# Side-chain changes in a minibinder against an XRE family regulator

The target was an XRE family transcriptional regulator from Alphaproteobacteria.

Target sequence: MSETRIHPETGQELRRDTRPQTVCVGSLSRVVEVPGWYPEGDGDAIHSGEDLRAYNEAFKELREAYAARIKTVRKKLGLTQEEAGVIIGGGKRAFQKYESGRTPPSDAAVGLIEILARHPEEVATLRSFRMTAPKAIAQDTRHEGSALPVGKRIKRGVRNAAA

Starting minibinder sequence: MRLLARILILRIRRRVELYFRFFNRRASSRDARAIRLIFDDEDELQVVINEKAPPSGELYARAAELVEAIEYIYKALAREEEEQ

Modelled complex:
């Protein structure tokens, strides 16, 4: 009666079933029913592309919704896309990609975006971190626990020749 | 011609497996065990999901997008081979 199949890696018997899965994009979520070949006990399920269609469609919808939310939050914070990428992270082009829906932000970026949405005054805190690390800009990846107090000018005599 | 299509399919298969491995390793070892892409005995692309430690939604959907794209390419190559 119920269809069965053999797992191509393990040789275990799988049965055709449909189980719920939660789709999460950023702070948004939705439950979808996912068809597949599921093991009776412990083990991995397998899915065709058709089995995953509802999940993928829900994910695309949530991606678009979250991209729109990112744009709304960024504008509320008074940041350009370039500023947001520098301050929040991901680089100058990151928010262009987030807001197009092309590239999902990392979990860390989502967390920071959502915290800033609730506490917009903390943008100033992030800016201060970015402005007080000039050595990272001029060096490979070297980190210094205490930077010289350079209120303005850099040392002269850069590259004193031993020649 | 038929040989060229077969070679391209094998290259796509290897690239998908390598690509997904790199993504999983960059994300976390949990994600690497949570989801895999394989080809079954009929050369159909399948997504393997660990029920005990399921993937994140982003990894799940990225795998679904990749499968959809590869199935499209695979069907196009199969049609090209038949039209010879």
């Amino acid at each position: 009666m119920s269809e069965t199949r053999i797992h191509p890696e393990t040789g275990q018997e799988l049965r055709r079933d449909t189980r719920p899965q939660t789709v999460c994009v950023g702070s948004l979520s939705r439950v979808v029913e996912v068809p597949g070949w599921y093991p009776e006990g412990d083990g991995d399920a397998i899915h065709s592309g058709e089995d995953l269609r509802a999940y993928n469609e829900a994910f695309k919808e949530l991606r678009e919704a979250y991209a729109a939310r990112i744009k709304t939050v960024r504008k509320k914070l008074g940041l350009t896309q370039e500023e947001a990428g520098v301050i929040i992270g991901g680089g100058k082009r990151a928010f262009q990609k987030y807001e197009s829906g092309r590239t999902p932000p990392s979990d860390a970026a989502v967390g920071l975006i959502e915290i800033l949405a609730r506490h917009p005054e903390e943008v100033a805190t992030l800016r201060s971190f970015r402005m007080t690390a000039p050595k990272a800009i001029a060096q490979d990846t070297r980190h210094e626990g205490s930077a010289l107090p350079v209120g303005k000018r850099i040392k002269r005599g850069v590259r004193n020749a031993a020649a | 011609m038929r040989l060229l299509a077969r070679i391209l399919i094998l290259r796509i298969r290897r690239r998908v497996e390598l690509y997904f491995r790199f993504f999983n390793r960059r994300a976390s070892s949990r994600d690497a065990r949570a989801i895999r892409l394989i080809f079954d005995d009929e050369d159909e692309l399948q997504v393997v999901i660990n029920e005990k430690a399921p993937p994140s939604g982003e990894l799940y959907a990225r795998a679904a997008e990749l499968v959809e794209a590869i199935e499209y390419i695979y069907k196009a190559l199969a049609r090209e081979e038949e039209e010879q």

All structures and binding effects described here were computed predictions, not experimental measurements.

## I49H

The binder's Ile49, in its second strand, formed a backbone hydrogen bond with target Ala45 and packed against His47. Under I49H, predicted binding was roughly preserved. The variant could not be placed reliably on the target, however, so its contacts were unknown and the tolerance of histidine was uncertain. The starting sequence remained the working design.

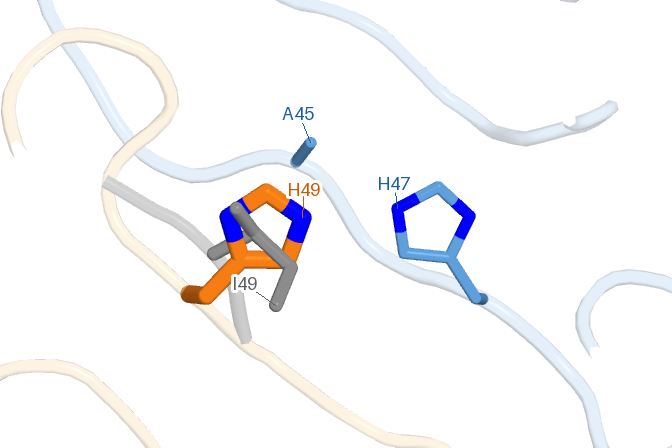
I49H beside target Ala45 and His47, with the old side chain gray, the new one orange and target residues blue. The close-ups each come from a single predicted structure, whose polar contacts are dashed; the text counts only contacts that most of the models share.

## R36F

Arg36, in the binder's first strand, formed salt bridges with target Glu9 and Asp44. Modeling suggested that, upon R36F, the binder lost affinity. No dependable complex emerged, but phenylalanine cannot pair with carboxylates, which probably accounted for the loss. The change was discarded.

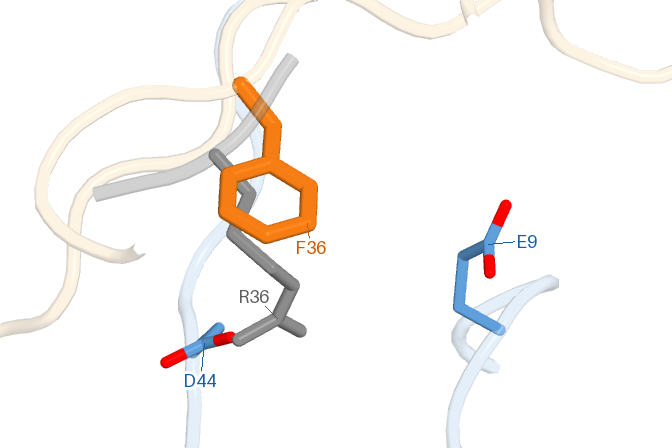
R36F with target Glu9 and Asp44.

## R36L

Leucine was next substituted for the same salt-bridging arginine. With R36L introduced, predicted affinity fell, and the binding geometry was again unresolved. That aromatic and aliphatic replacements both fared poorly suggested a need for positive charge beside this acidic patch. Arg36 stayed.

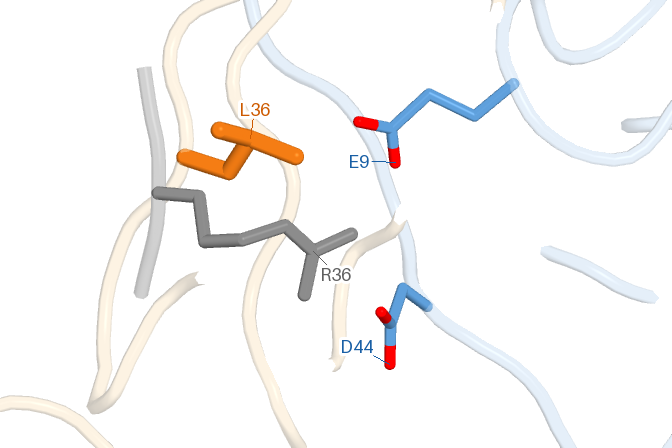
The R36L variant laid onto the earlier design's pose, with target Glu9 and Asp44.

## A64V

Ala64, on the binder's third helix, rested against target Leu52 and Asn56. The A64V variant was predicted to bind about as strongly as the working design. Its placement was too uncertain to show how the branched side chain fitted, and alanine was kept.

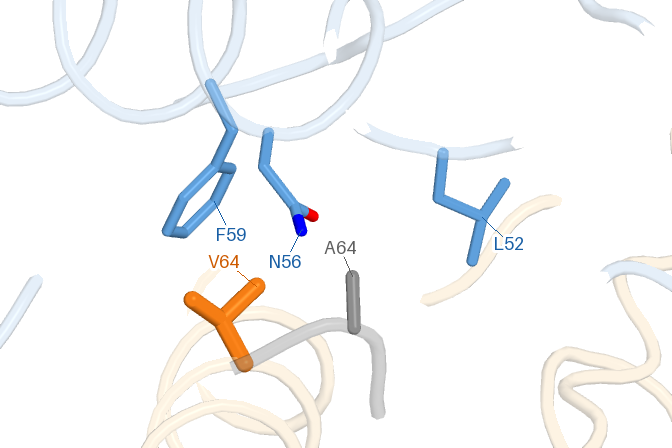
A64V with target Leu52, Asn56 and Phe59.

## E68L

One turn along that helix, the binder's Glu68 hydrogen-bonded to target Asn56 and formed a salt bridge with Lys60. For predicted binding, E68L was beneficial. Leu68 packed against target Gly49 and Arg53, and binder Val67 also reached Gly49, although binder Glu65 lost its salt bridge to Arg63.

Exposed polar pairs often contribute little because water competes for both partners. Covering a glycine and the hydrocarbon stem of an arginine was probably worth more. This variant became the working design.

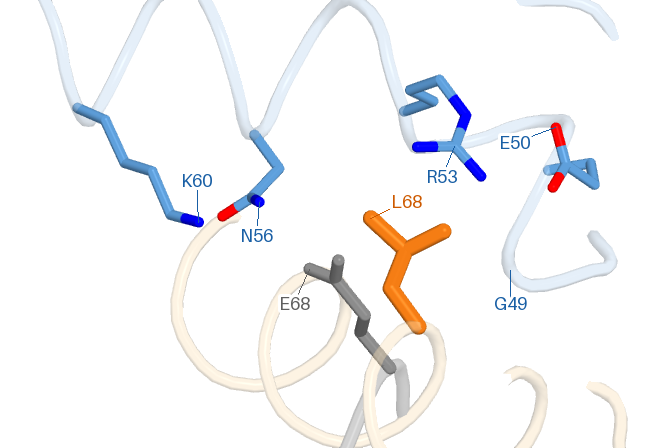
E68L with target Gly49, Arg53, Asn56 and Lys60.

## V48R

Val48, in the binder's second strand, packed against target Asp44 and Ile46. The predicted outcome of V48R was a gain of affinity. Arg48 lay against target His7 and Asp44 and formed salt bridges with Glu9 and Asp44. Binder Arg36 gave up its pairing with Asp44, while binder Lys75 gained one with target Glu50.

The acidic patch apparently had room for a second cation, particularly one long enough to provide packing as well. V48R was carried forward.

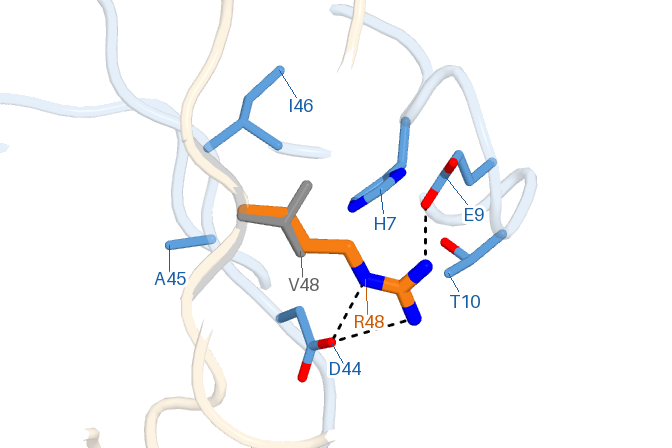
V48R with target His7, Glu9, Asp44 and Ile46.

## V47Q

The binder's Val47 paired its backbone with target His47 and packed against Leu52. Under V47Q, predicted binding was severely impaired, and no reliable complex was obtained. Valine favors strand geometry and offers a compact nonpolar surface, so a flexible, polar glutamine may have compromised both the strand pairing and the contact with leucine. Val47 was retained.

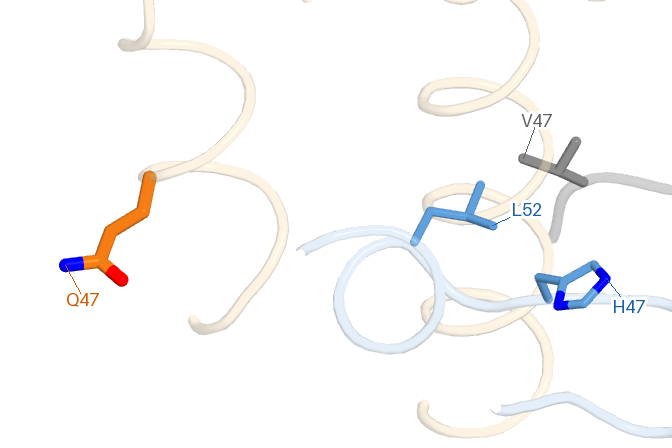
The V47Q variant laid onto the earlier design's pose, with target His47 and Leu52.

## R33P

Arg33, in the binder's second helix, only grazed target Asp44. Modeling suggested that, upon R33P, the binder largely retained its affinity. Pro33 made no lasting contact with the target. Binder Glu51 gained a backbone hydrogen bond to Asp44, while binder Glu71 and Lys75 lost contacts around target Gly49 and Glu50. The position seemed peripheral, and the change was not adopted.

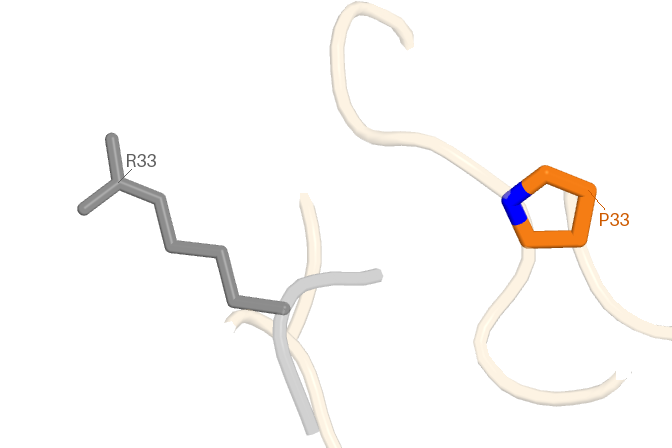
R33P, with the old binder laid onto the new pose and no target residue near enough to draw.

## A61L

Ala61, on the binder's third helix, packed against target Phe59. With A61L introduced, computed affinity fell. Leu61 touched both Phe59 and Asn56, but farther along the helix, binder Leu68 lost target Arg53 and binder Glu71 lost Gly49 and Glu50. The added bulk may have levered the helix away from those contacts. Alanine was kept.

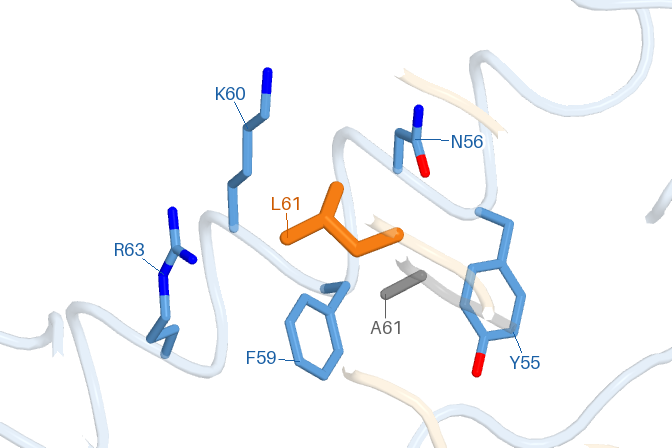
A61L with target Tyr55, Asn56 and Phe59.

## G57S

Gly57, in the loop preceding the binder's third helix, lay in only marginal contact with target Tyr55 and Phe59. The G57S variant was predicted to bind more strongly than the working design. Ser57 hydrogen-bonded to Tyr55 and the backbone of target Cys24, and packed against Cys24 and Phe59. Binder Glu58 also came to rest on Phe59.

A small hydroxyl-bearing side chain appeared to fill unused space, and replacing glycine may also have steadied the loop. G57S joined the working design.

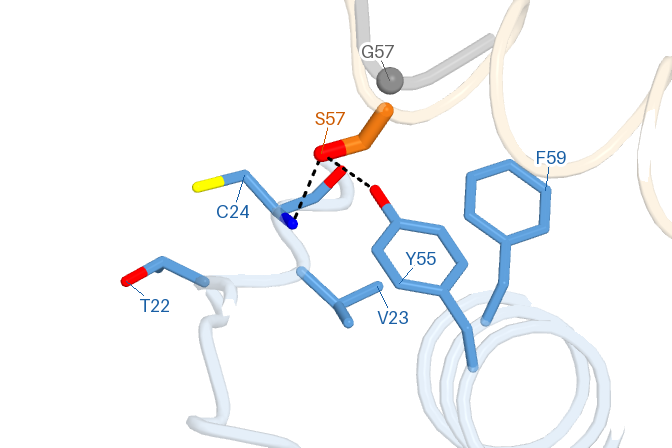
G57S with target Cys24, Tyr55 and Phe59.

## Y60I and E65Q

Two changes were made together in the binder's third helix. Tyr60 had packed against target Leu52 and Tyr55, whereas Glu65 merely brushed Asn56 and Lys60. For predicted binding, the pair was essentially inconsequential.

Ile60 kept only the Tyr55 contact, while Gln65 packed against and hydrogen-bonded to Asn56, which binder Ala64 no longer touched. A loss may have offset a gain, but the two effects could not be separated. Neither change was kept.

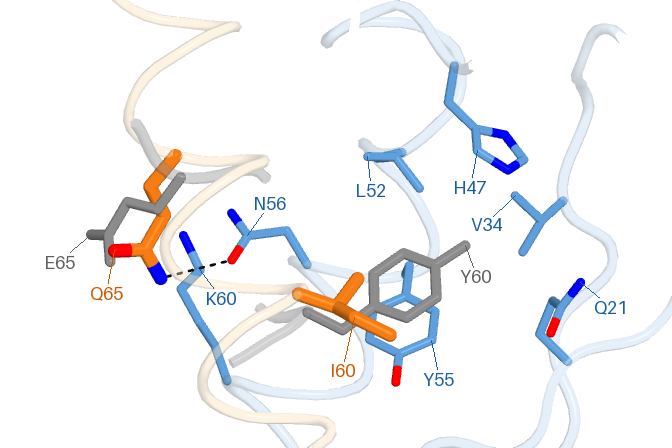
Y60I and E65Q with target Leu52, Tyr55, Asn56 and Lys60.

## R48A

The binder's Arg48 packed against target His7 and Asp44 and formed salt bridges with Glu9 and Asp44. The predicted outcome of R48A was a loss of affinity. Ala48 scarcely reached target His7, Ala45 and Ile46. Arginine had now outperformed both valine and alanine, supporting the inference that reach and positive charge mattered here, and it remained in place.

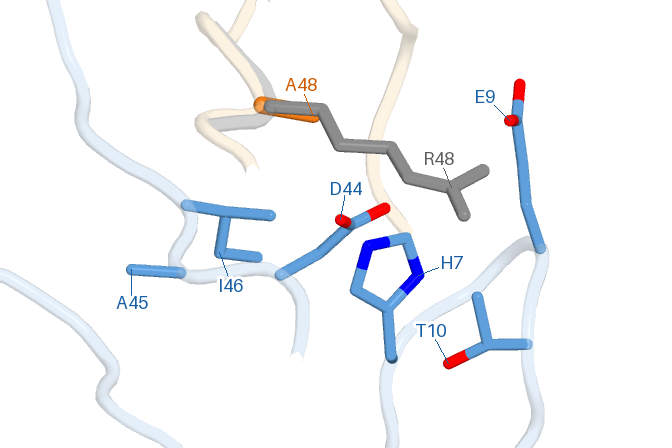
R48A with target His7, Glu9, Asp44 and Ile46.

## L45F

Leu45, in the binder's second strand, lay at the fringe of target His47 and Ser48. Under L45F, predicted binding was about the same. Phe45 was no more engaged than leucine, which probably explained the indifference. Nearby contacts were exchanged, with binder Glu44 replacing Asp40 as the partner of target Arg5. The working design kept leucine.

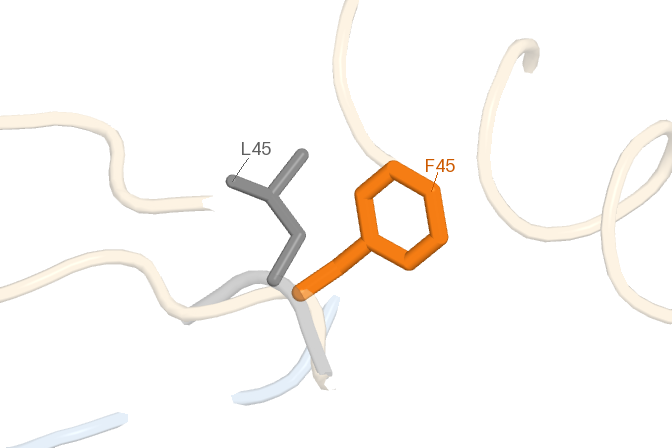
L45F, with no target residue near enough to draw.

## A64N

The binder's Ala64 still sat against target Leu52 and Asn56. Modeling suggested that, upon A64N, the binder lost a great deal of affinity. Asn64 kept both contacts and added a hydrogen bond to the Leu52 backbone, but binder Leu68 lost its packing on target Arg53.

Because valine had seemed tolerable, albeit in an uncertain model of an earlier design, polarity or shape was a likelier cause than size alone. One hydrogen bond may not have repaid the cost of removing water from an amide. The change was discarded.

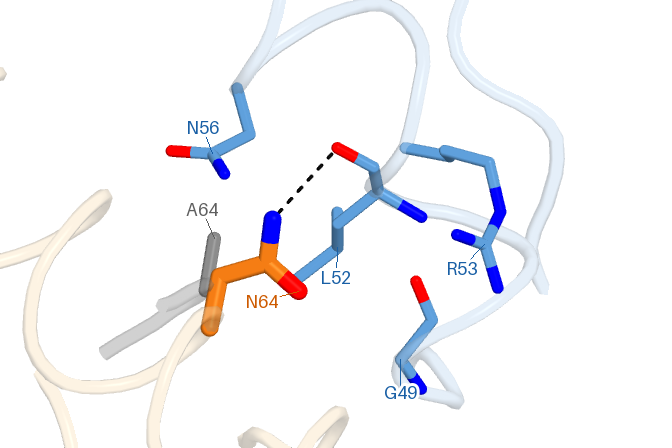
A64N with target Leu52, Arg53 and Asn56.

## I38V and P54D

Ile38, in the binder's first strand, packed against target Glu9, while Pro54, in a binder loop, had no persistent target contact. With I38V and P54D introduced together, predicted affinity rose.

Neither new residue held a steady contact, but the binder shifted on the target. Its Arg48 gained packing on Glu9 and its Asn50 a hydrogen bond to Asp44. Meanwhile, binder Asp40 lost target Arg5 and Pro8, binder Gln46 lost its hydrogen bond to Ser48, and binder Glu51 approached the like-charged Asp42. These mixed contacts did not clearly explain the gain, and neither change could be credited alone. Both entered the working design.

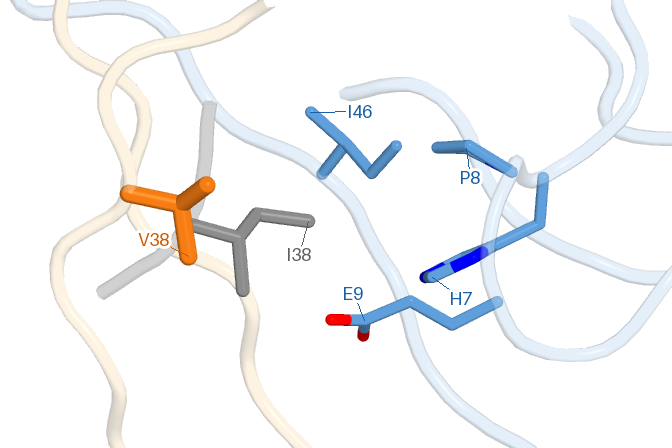
I38V with target His7, Pro8, Glu9 and Ile46.

## S56P

The binder's loop residue Ser56 packed against target Cys24 and hydrogen-bonded to its backbone. The S56P variant was predicted to bind far less strongly than the working design. Pro56 had no stable target contact, the binder moved, and its Asn50 lost the hydrogen bond to target Asp44. Proline lacks both a hydroxyl and a backbone NH, and it restricts loop geometry, any of which could have released this anchor. Ser56 was retained.

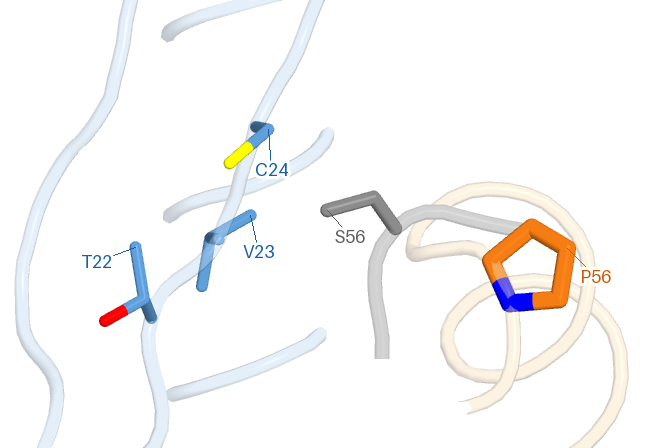
S56P with target Thr22, Val23 and Cys24.

## Q46F

Gln46, in the binder's second strand, packed against target Ile46. For predicted binding, Q46F was very harmful. Phe46 touched target Arg5 and His47 as well as Ile46, yet binder Arg48 lost its packing on Glu9 and binder Glu51 lost its backbone pairing with Gly43. The ring may have been accommodated at the expense of alignment farther along the strand. Glutamine stayed.

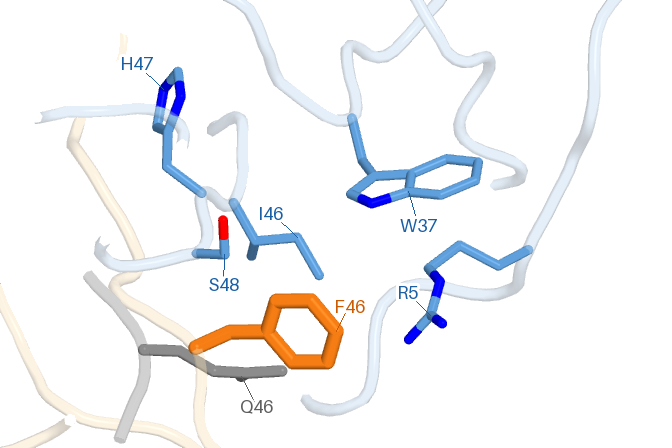
Q46F with target Arg5, Ile46 and His47.

## I49Y and L68A

The binder's Ile49 paired with the backbone of target Ala45 and packed against His47, while its Leu68 covered target Gly49, Arg53 and Asn56. The predicted outcome of combining I49Y and L68A was a large loss of affinity, with no trustworthy model of the complex. Alanine would have removed much of leucine's packing surface, and tyrosine might have crowded the paired strands, but their separate effects were unknown. Neither was adopted.

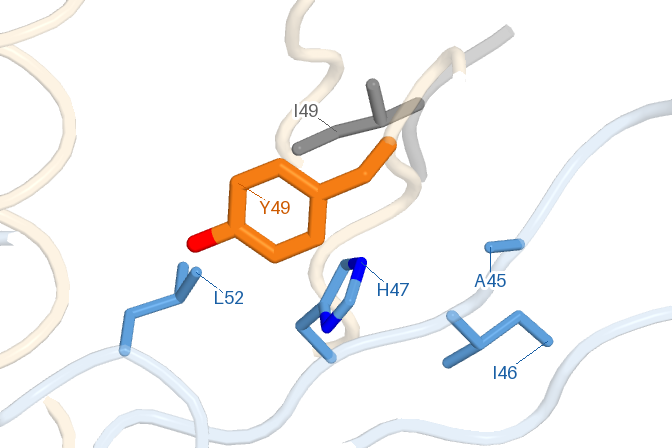
I49Y in the variant laid onto the earlier design's pose, with target Ala45, Ile46, His47 and Leu52.

## What the predictions favored

The best design combined E68L, V48R, G57S, I38V and P54D. Its interface was modeled with confidence, and it was predicted to bind far more strongly than the starting minibinder.

Final sequence: MRLLARILILRIRRRVELYFRFFNRRASSRDARAIRLVFDDEDELQVRINEKADPSSELYARAAELVLAIEYIYKALAREEEEQ

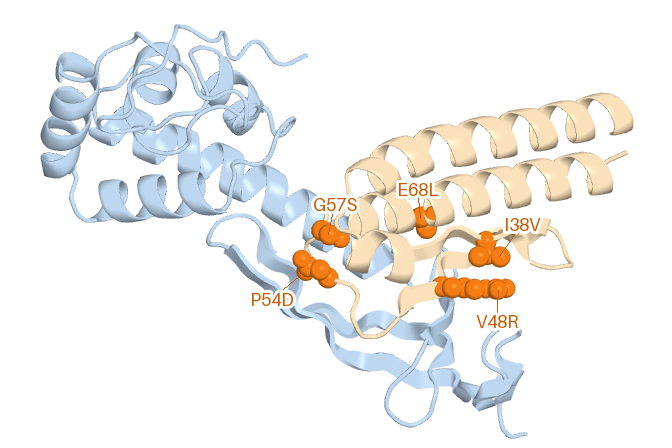
The final complex, with the target pale blue, the binder pale orange and side chains differing from the start shown as orange spheres.

The predictions favored a binder strand paired with the target's backbone at Ala45 and His47, through Ile49 and a compact, nonpolar Val47. Beside it, they favored arginines at binder positions 36 and 48, facing the acidic patch of target Glu9 and Asp44.

On the binder's third helix, alanines at 61 and 64 suited the close approach to target Phe59, Leu52 and Tyr55, while leucine at 68 covered Gly49, Arg53 and Asn56. In the preceding loop, Ser56 held target Cys24. Serine was also preferred to glycine at 57, although its contacts did not persist in the final model. Val38 and Asp54 were supported only as a pair.

The changes to avoid, according to the predictions, were removing positive charge at 36 or 48, placing a polar amide at 47 or 64, putting proline at 56, and adding bulk at 46 or 61. Extra contacts at a single position were a poor guide when they came at the cost of the strand pairing or helix packing nearby.